A minibinder against an Ophiocordyceps NUDIX hydrolase domain-like protein

The target is a NUDIX hydrolase domain-like protein from Ophiocordyceps.

Target sequence: MDINTFREEWARVHCEYNERVETLSRRKNELITSISQLSHQLSELNRLASTSERQRSAILFRRPVSHRGRFNLGCLGEDMAVMVSRTQDLTRSKEAAEAELRDVEAQLTAARVRFARELSRLRQ

Starting binder sequence: SEIEEAAKNLVKAAYEYFGGDKEKAKEFLKKVAEMSDDELFELMLEAFAEAFEEESMKTVRLGFALAGILETGDVEKAKEELRKLIEELQ

Computed backbone of the complex, before any changes:
């Protein structure tokens, strides 16, 4: 194969590789952003849960607990249950995103090997 | 093994590239043996770019030899074999 014919075939294989890497890199960046957002939301929920726990303790410290105090404990219990459920959902979402990120990074590594193998096929 | 063959092909291609200058080839091979997978991939791309600009089939063969190392899927083993071959050079 002369070098000019090889250059044309090489350019095709290289273009396919670049398109694959671009797609994977775009997805990688989306996952990094998503993981960052999920981590921030989880931190905020943890802070709110700590605040709610302090509020609950303050009500229970005052004896006897008034009718208003019992109502407020009920509201806090409902709010805290929602925060636990949301934390579980966000944790699952973050773990899924992290798993996909590892897979995308593995695919980027595999793309380099595939490119080299395609080049070897051009040698005959 | 295929990994040993890839390393031998790279040594041969380096000698051709440097016109039989054993010291330059040995120095180049030592640098390759210290490269990360990313660095080795970029070197392969650079070799082909140079080959196309200069229309050099020796440089094309160097590019293919580098591709052969990456193709093994176990670059660390290939670099170990390369280090062994470098030590055997006269």
């Amino acid at each position: 194969m002369d070098i000019n014919t090889f250059r044309e075939e090489w350019a095709r294989v290289h273009c396919e590789y670049n398109e694959r890497v671009e797609t994977l890199s775009r997805r990688k960046n989306e996952l990094i952003t998503s993981i960052s957002q999920l981590s921030h939301q989880l931190s905020e929920l943890n802070r709110l849960a700590s605040t709610s726990e302090r509020q609950r303790s303050a009500i229970l410290f005052r004896r006897p607990v008034s009718h208003r105090g019992r109502f407020n404990l009920g509201c806090l219990g409902e709010d805290m249950a929602v925060m636990v459920s949301r934390t579980q959902d966000l944790t699952r979402s973050k773990e899924a995103a992290e798993a996909e990120l590892r897979d995308v990074e593995a695919q980027l590594t595999a793309a380099r090997v595939r490119f080299a193998r395609e080049l070897s096929r051009l040698r005959q | 093994s295929e990994i040993e063959e890839a390393a031998k092909n790279l040594v041969k291609a380096a000698y051709e590239y440097f016109g039989g200058d054993k010291e330059k080839a040995k120095e180049f091979l030592k640098k390759v043996a210290e490269m990360s997978d990313d660095e080795l991939f970029e070197l392969m791309l650079e070799a082909f770019a140079e080959a196309f600009e200069e229309e050099s089939m020796k440089t094309v063969r160097l590019g293919f030899a580098l591709a052969g190392i990456l193709e093994t899927g176990d670059v660390e083993k290939a670099k170990e074999e390369l280090r062994k071959l470098i030590e055997e050079l006269q």

All structures and binding effects described here are computed predictions, not measurements.

The first candidate adds Phe48Asp and Phe52Trp to the starting binder, which serves as the template until a better design replaces it. Their predicted effect on binding is a large reduction. In the template, both positions lie on helix 3, where Phe48 rests against the target's Phe6, Trp10 and Leu119, and Phe52 against its Phe6, Arg7 and Trp10. The candidate has no reliable bound position. Burying a charged aspartate among nonpolar groups is a plausible cause, but the two mutations cannot be judged separately.

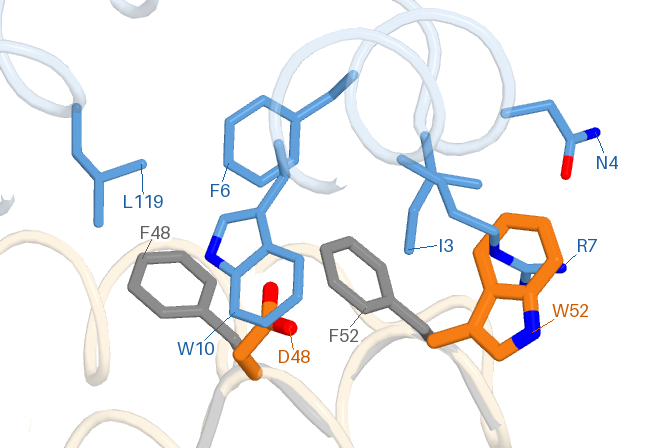
Phe48Asp and Phe52Trp, laid onto the template's pose near target Ile3, Asn4, Phe6, Arg7, Trp10 and Leu119, with old side chains gray, new ones orange and target residues blue. Throughout, dashed lines are the polar contacts of just the one model drawn; the description keeps to bonds found in a majority of the models.

Predicted binding to the target under Leu45Ser is impaired. Leu45, on binder helix 3, lies against the rings of target Trp10 and Phe115. Serine is short and polar, and probably leaves those rings poorly covered, although the new complex is too uncertain to show this.

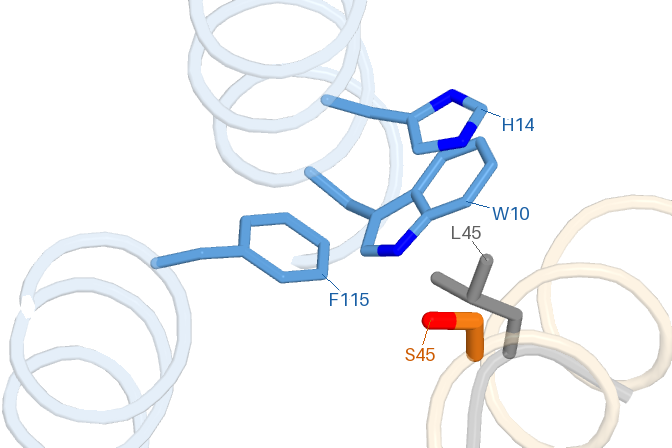
Leu45Ser beside target Trp10, His14 and Phe115.

If the binder acquires Phe52Thr, the complex is expected to be about as stable as before. Threonine still meets target Phe6, Arg7 and Trp10, but a backbone hydrogen bond to Arg7 disappears. Elsewhere, binder Glu55 gains a salt bridge to that arginine, binder Phe64 reaches target Met1 and Leu122, and binder Val60 leaves target Ile3. Gains and losses appear to balance, and the template is unchanged.

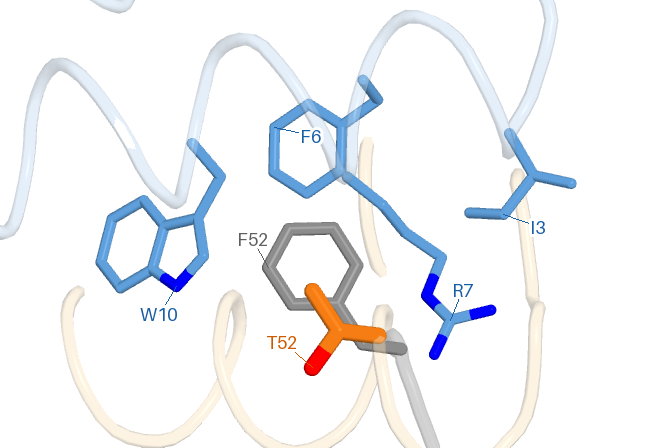
Phe52Thr with target Ile3, Phe6, Arg7 and Trp10.

According to the model, Ser56Ala likely diminishes binding. Ser56 sits in the binder's loop between helices 3 and 4 and only grazes target Ile3, yet with alanine the binder cannot be placed with confidence. So faint a contact does not explain the loss.

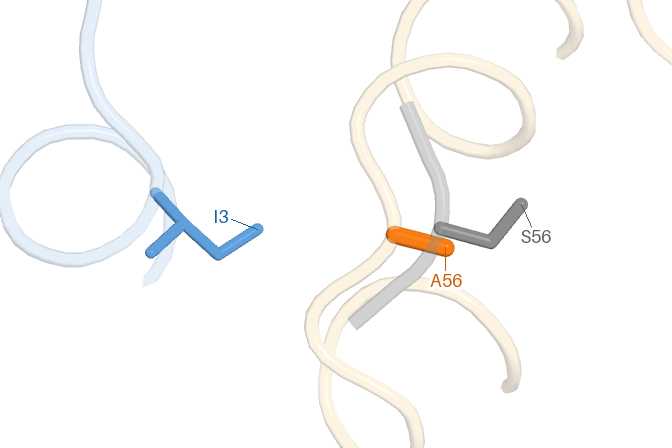
Ser56Ala near target Ile3.

The computed verdict on Phe52Ala is that binding holds about steady. Alanine keeps the backbone hydrogen bond to target Arg7 and the contact with Trp10, giving up the ring's other packing. Binder Glu55 again pairs with target Arg7, and binder Phe64 trades target Phe6 for Met1, while binder Leu45 and Val60 lose target Trp10 and Ile3, respectively. The ring at position 52 thus seems dispensable, though removing it earns no change of template.

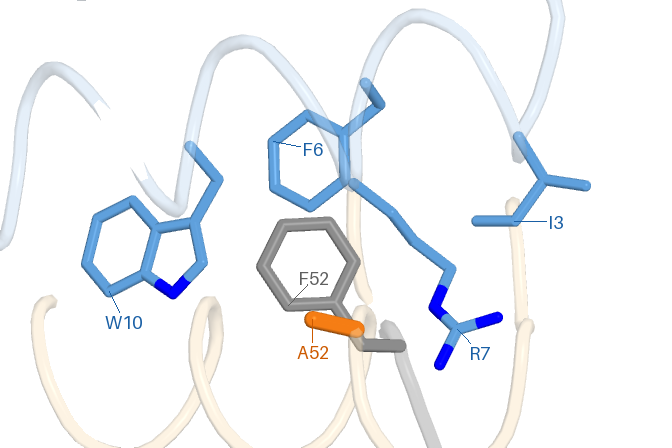
Phe52Ala with target Ile3, Phe6, Arg7 and Trp10.

The predicted effect of Ala51Leu together with Phe52Trp, judged against the template, is a reduction in binding. Ala51, on binder helix 3, makes only glancing contact with target Ile3. Enlarging it and its neighbor at once may crowd the target helix that carries Ile3, Phe6 and Arg7. No dependable arrangement emerges, however, and neither mutation can be blamed alone.

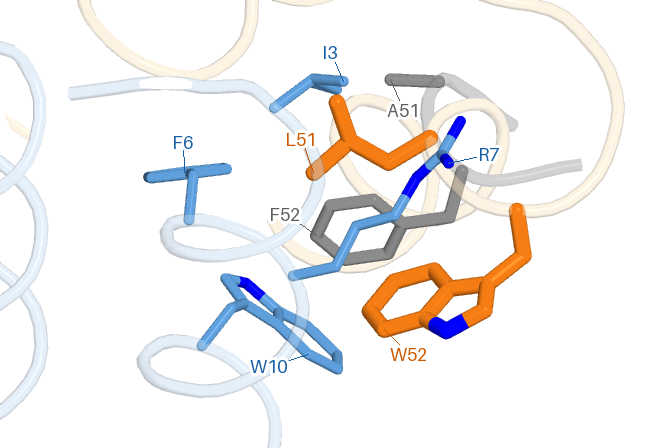
Ala51Leu and Phe52Trp with target Ile3, Phe6, Arg7 and Trp10.

Under Glu55Ile, modelled binding is severely impaired. Glu55, in the binder's loop, leans on target Ile3. Isoleucine might seem a natural partner for another isoleucine, but the candidate's position on the target becomes uncertain. Perhaps a side chain that branches next to the backbone suits this loop poorly; the contacts do not settle the matter.

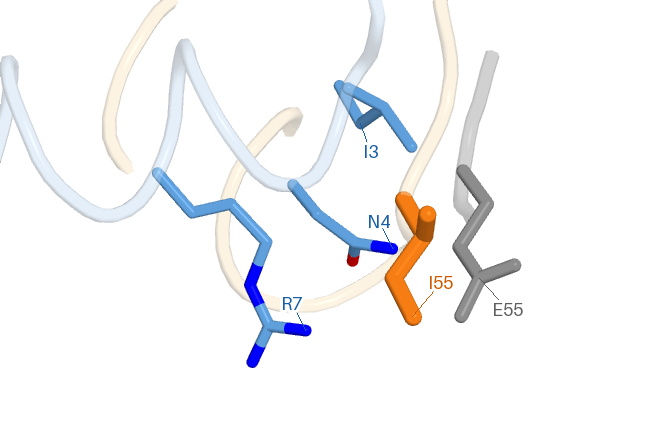
Glu55Ile near target Ile3, Asn4 and Arg7.

With Phe41Leu in the binder, the complex is predicted to be less stable. From helix 3, Phe41 fits against target Tyr17, Arg112 and Phe115, whereas the leucine candidate finds no convincing fit. Leucine is also hydrophobic, so this site probably favors the reach and flat face of a ring, which suit both aromatic neighbors and arginine.

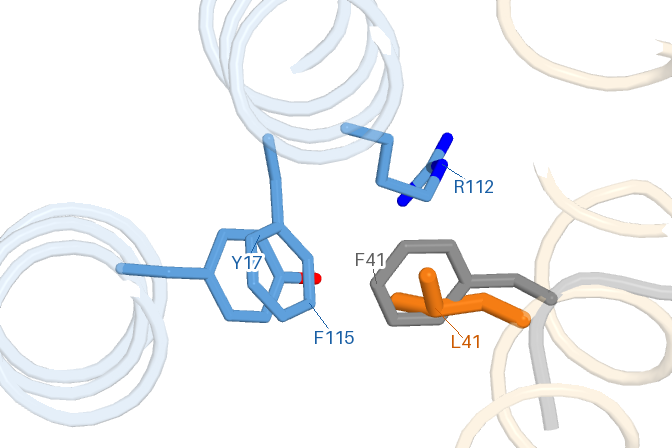
Phe41Leu among target Tyr17, Arg112 and Phe115.

From what the model says, Glu71Ala likely enhances binding. Glu71, on binder helix 4, lies against target Arg117, makes a backbone hydrogen bond to it, and also hydrogen bonds to target Ser120. Alanine gives up the serine bond, keeps both interactions with Arg117 and adds packing against target Ala116. A snug methyl group may be worth more here than a carboxylate that must shed water to bind. This candidate becomes the template.

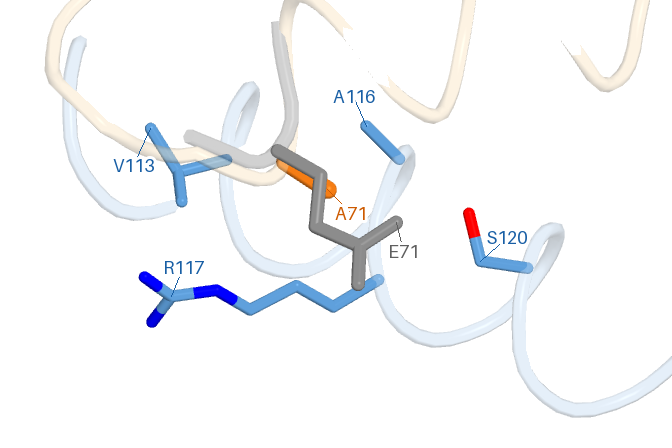
Glu71Ala with target Val113, Ala116, Arg117 and Ser120.

For Val60Tyr, the computed verdict is worsened binding. Tyrosine on binder helix 4 touches target Ile3 and Phe6, just as valine does, but nearby binder Met57 loses its hold on that isoleucine. The larger side chain finds no new partner and seems to disturb a neighbor.

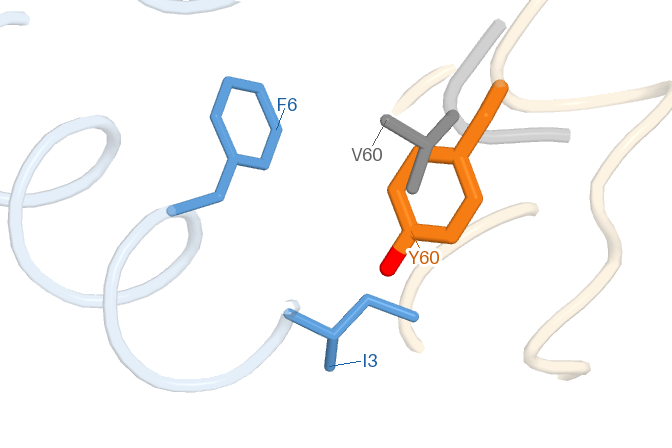
Val60Tyr beside target Ile3 and Phe6.

The effect of Gly68Thr, relative to the template, is a predicted reduction in binding. Gly68, on binder helix 4, scarcely reaches target Ser120, and threonine only brushes that residue and target Arg123. The added atoms bring no substantial packing, but these contacts leave the decline unexplained.

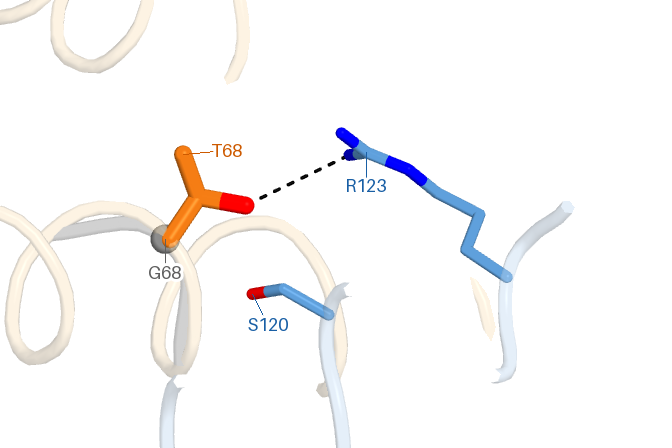
Gly68Thr near target Ser120 and Arg123.

Binding under Asp38Gln is predicted to be impaired. Asp38, on binder helix 3, forms a salt bridge with target Arg112. Glutamine still hydrogen bonds to the arginine and rests against it, but carries no charge. The comparison suggests that the attraction between opposite charges matters here beyond the hydrogen bond itself.

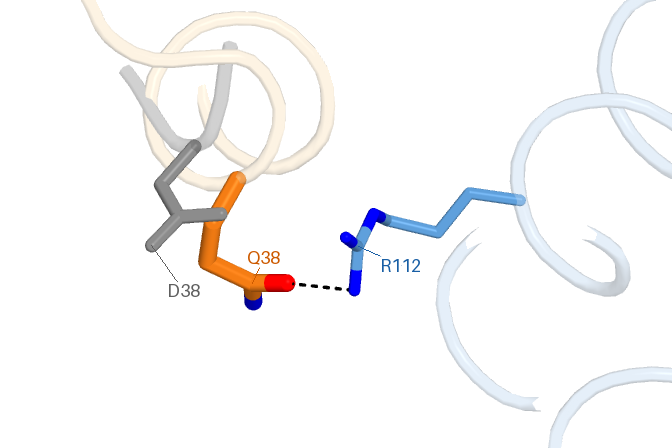
Asp38Gln beside target Arg112.

Assuming the binder acquires both Phe52Ser and Thr72Gly, the modelled complex will be less stable. Serine retains the backbone hydrogen bond to target Arg7 but none of the ring's packing, including the contact with target Trp10 that threonine and alanine preserve. On binder helix 4, Thr72 lightly touches target Arg117, while glycine makes no consistent contact and generally weakens helices. Either mutation, or both, could be responsible.

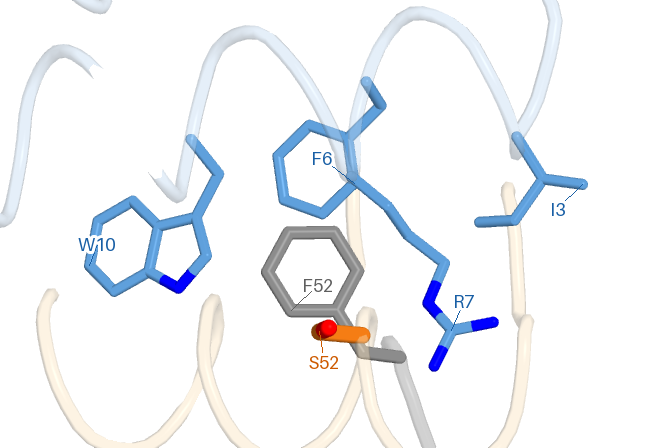
Phe52Ser with target Ile3, Phe6, Arg7 and Trp10.

The model indicates that Ala71Met likely diminishes binding, and by a large margin. The template's alanine nestles against target Ala116 and Arg117, whereas methionine leaves the complex ill defined. A long side chain may be hard to accommodate here. The original glutamate is also long, but its hydrogen bond to target Ser120 may partly repay that cost.

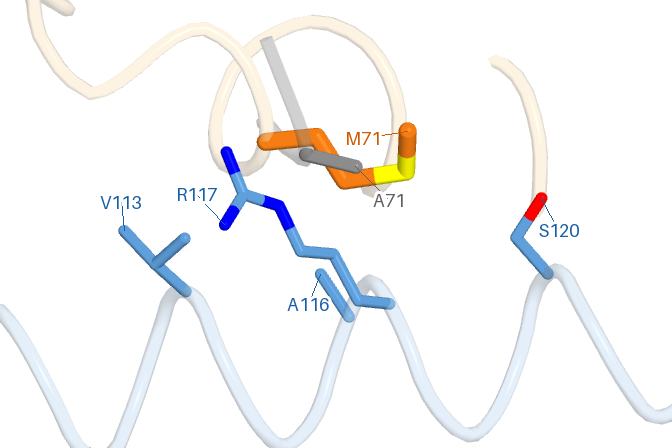
Ala71Met with target Val113, Ala116, Arg117 and Ser120.

The verdict on Ala71Val is greatly worsened binding in the prediction. Again no trustworthy complex replaces alanine's close fit against target Ala116 and Arg117. Unlike glutamate, valine branches right beside the backbone, which may crowd the target and is less favorable in a helix. Hydrophobicity alone does not seem to account for alanine's advantage.

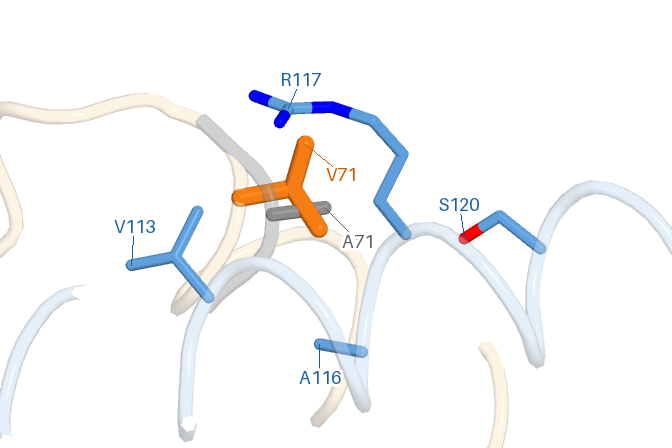
Ala71Val with target Val113, Ala116, Arg117 and Ser120.

The computed effect of Glu55Lys on binding is roughly neutral. In the current template, Glu55 only skims target Ile3 and Arg7. Lysine settles against that isoleucine, while binder Phe52 loses its backbone hydrogen bond to the arginine. Tolerance of a charge reversal suggests that this loop position does not depend on a negative charge. The mutation is not carried forward.

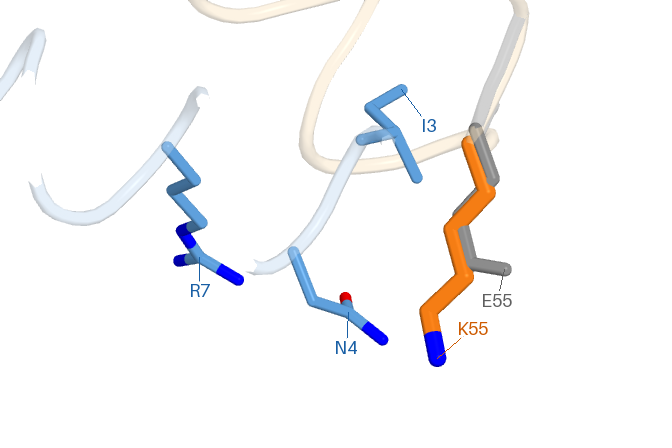
Glu55Lys near target Ile3, Asn4 and Arg7.

Under Phe52Glu and Glu55Gly together, predicted binding is improved. Binder Glu52 gives up packing with target Phe6 and Arg7, but keeps the backbone hydrogen bond to Arg7, still lies against target Trp10 and now hydrogen bonds to it. A carboxylate is a good partner for the NH of a tryptophan ring. Binder Gly55 remains at the fringe of target Ile3 and Arg7, and binder Met57 gains contact with target Asp2. The new bond, a more pliable loop or both may contribute, and the pair enters the template together.

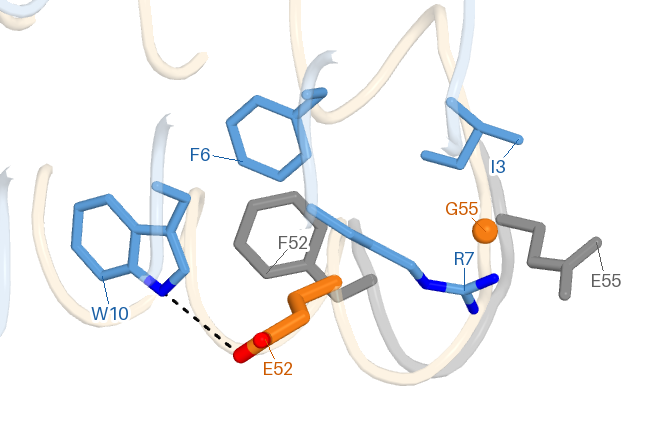
Phe52Glu and Glu55Gly with target Ile3, Phe6, Arg7 and Trp10.

Should the binder acquire Phe64Ala, the complex is expected to be more stable. In the template, Phe64 extends from helix 4 to target Met1, Leu119, Leu122 and Arg123; alanine instead meets target Ser120 and Arg123. New contacts appear elsewhere, as binder Ala51, Met57 and Ala67 reach target Phe6, Met1 and Leu119, respectively. Removing the ring may let the surrounding surfaces settle closer, so even a well-connected side chain can be an obstacle. The mutation is kept.

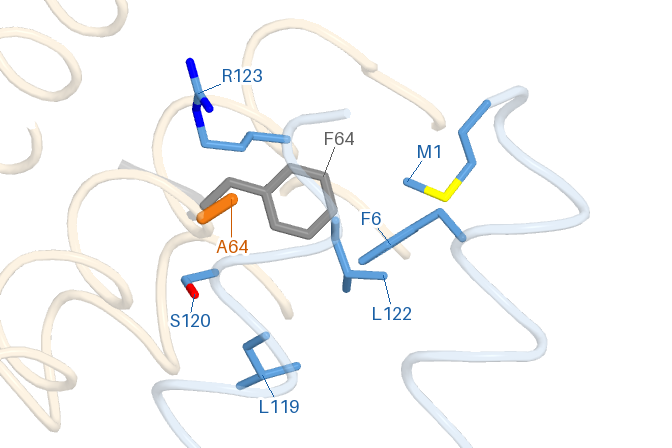
Phe64Ala among target Met1, Phe6, Leu119, Ser120, Leu122 and Arg123.

The best candidate overall carries Phe52Glu, Glu55Gly, Phe64Ala and Glu71Ala. It is predicted to bind far better than the starting design, and its interface is modelled with confidence.

Its sequence: SEIEEAAKNLVKAAYEYFGGDKEKAKEFLKKVAEMSDDELFELMLEAFAEAEEEGSMKTVRLGAALAGILATGDVEKAKEELRKLIEELQ

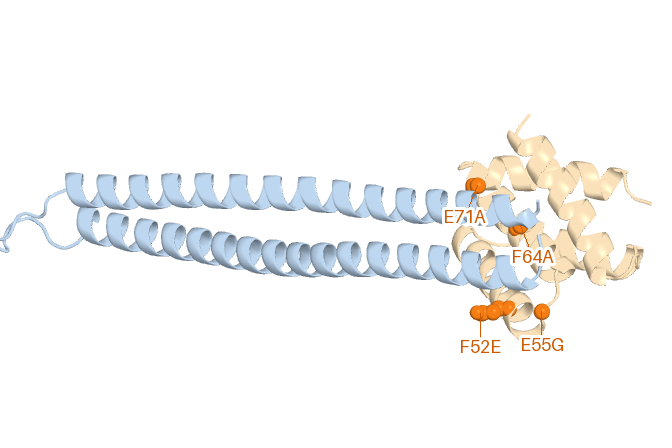
The whole final complex, with the target pale blue, the binder pale orange and side chains that differ from the start as orange spheres.

The predictions favor a binder with large hydrophobic side chains along helix 3. Its Phe41, Met44 and Leu45 gather around target Phe115, and its Phe48 covers target Phe6, Trp10 and Leu119. Single mutations support the ring at 41 and the leucine at 45, while the case for Phe48 rests on its contacts and a double mutation. Acidic residues flank this patch: Asp38 pairs with target Arg112, and Glu52, favored in company with Gly55, hydrogen bonds to target Trp10. Position 52 needs no ring, though every tolerated residue there touches that tryptophan.

On helix 4, the predictions favor small side chains, with alanines at 64, 67 and 71 lying along the target helix from Ala116 to Arg123. Binder Met57 and Val60 cover the target's amino-terminal end, and Asn9 of binder helix 1 hydrogen bonds to target Arg123. The changes to avoid in the binder, on this computed evidence, are shrinking the hydrophobic residues at 41 and 45, neutralizing Asp38, adding bulk at 60 or 68 and replacing the loop's Ser56 with alanine. Most strongly disfavored are isoleucine at 55, methionine or valine at 71, and aspartate at 48 combined with tryptophan at 52.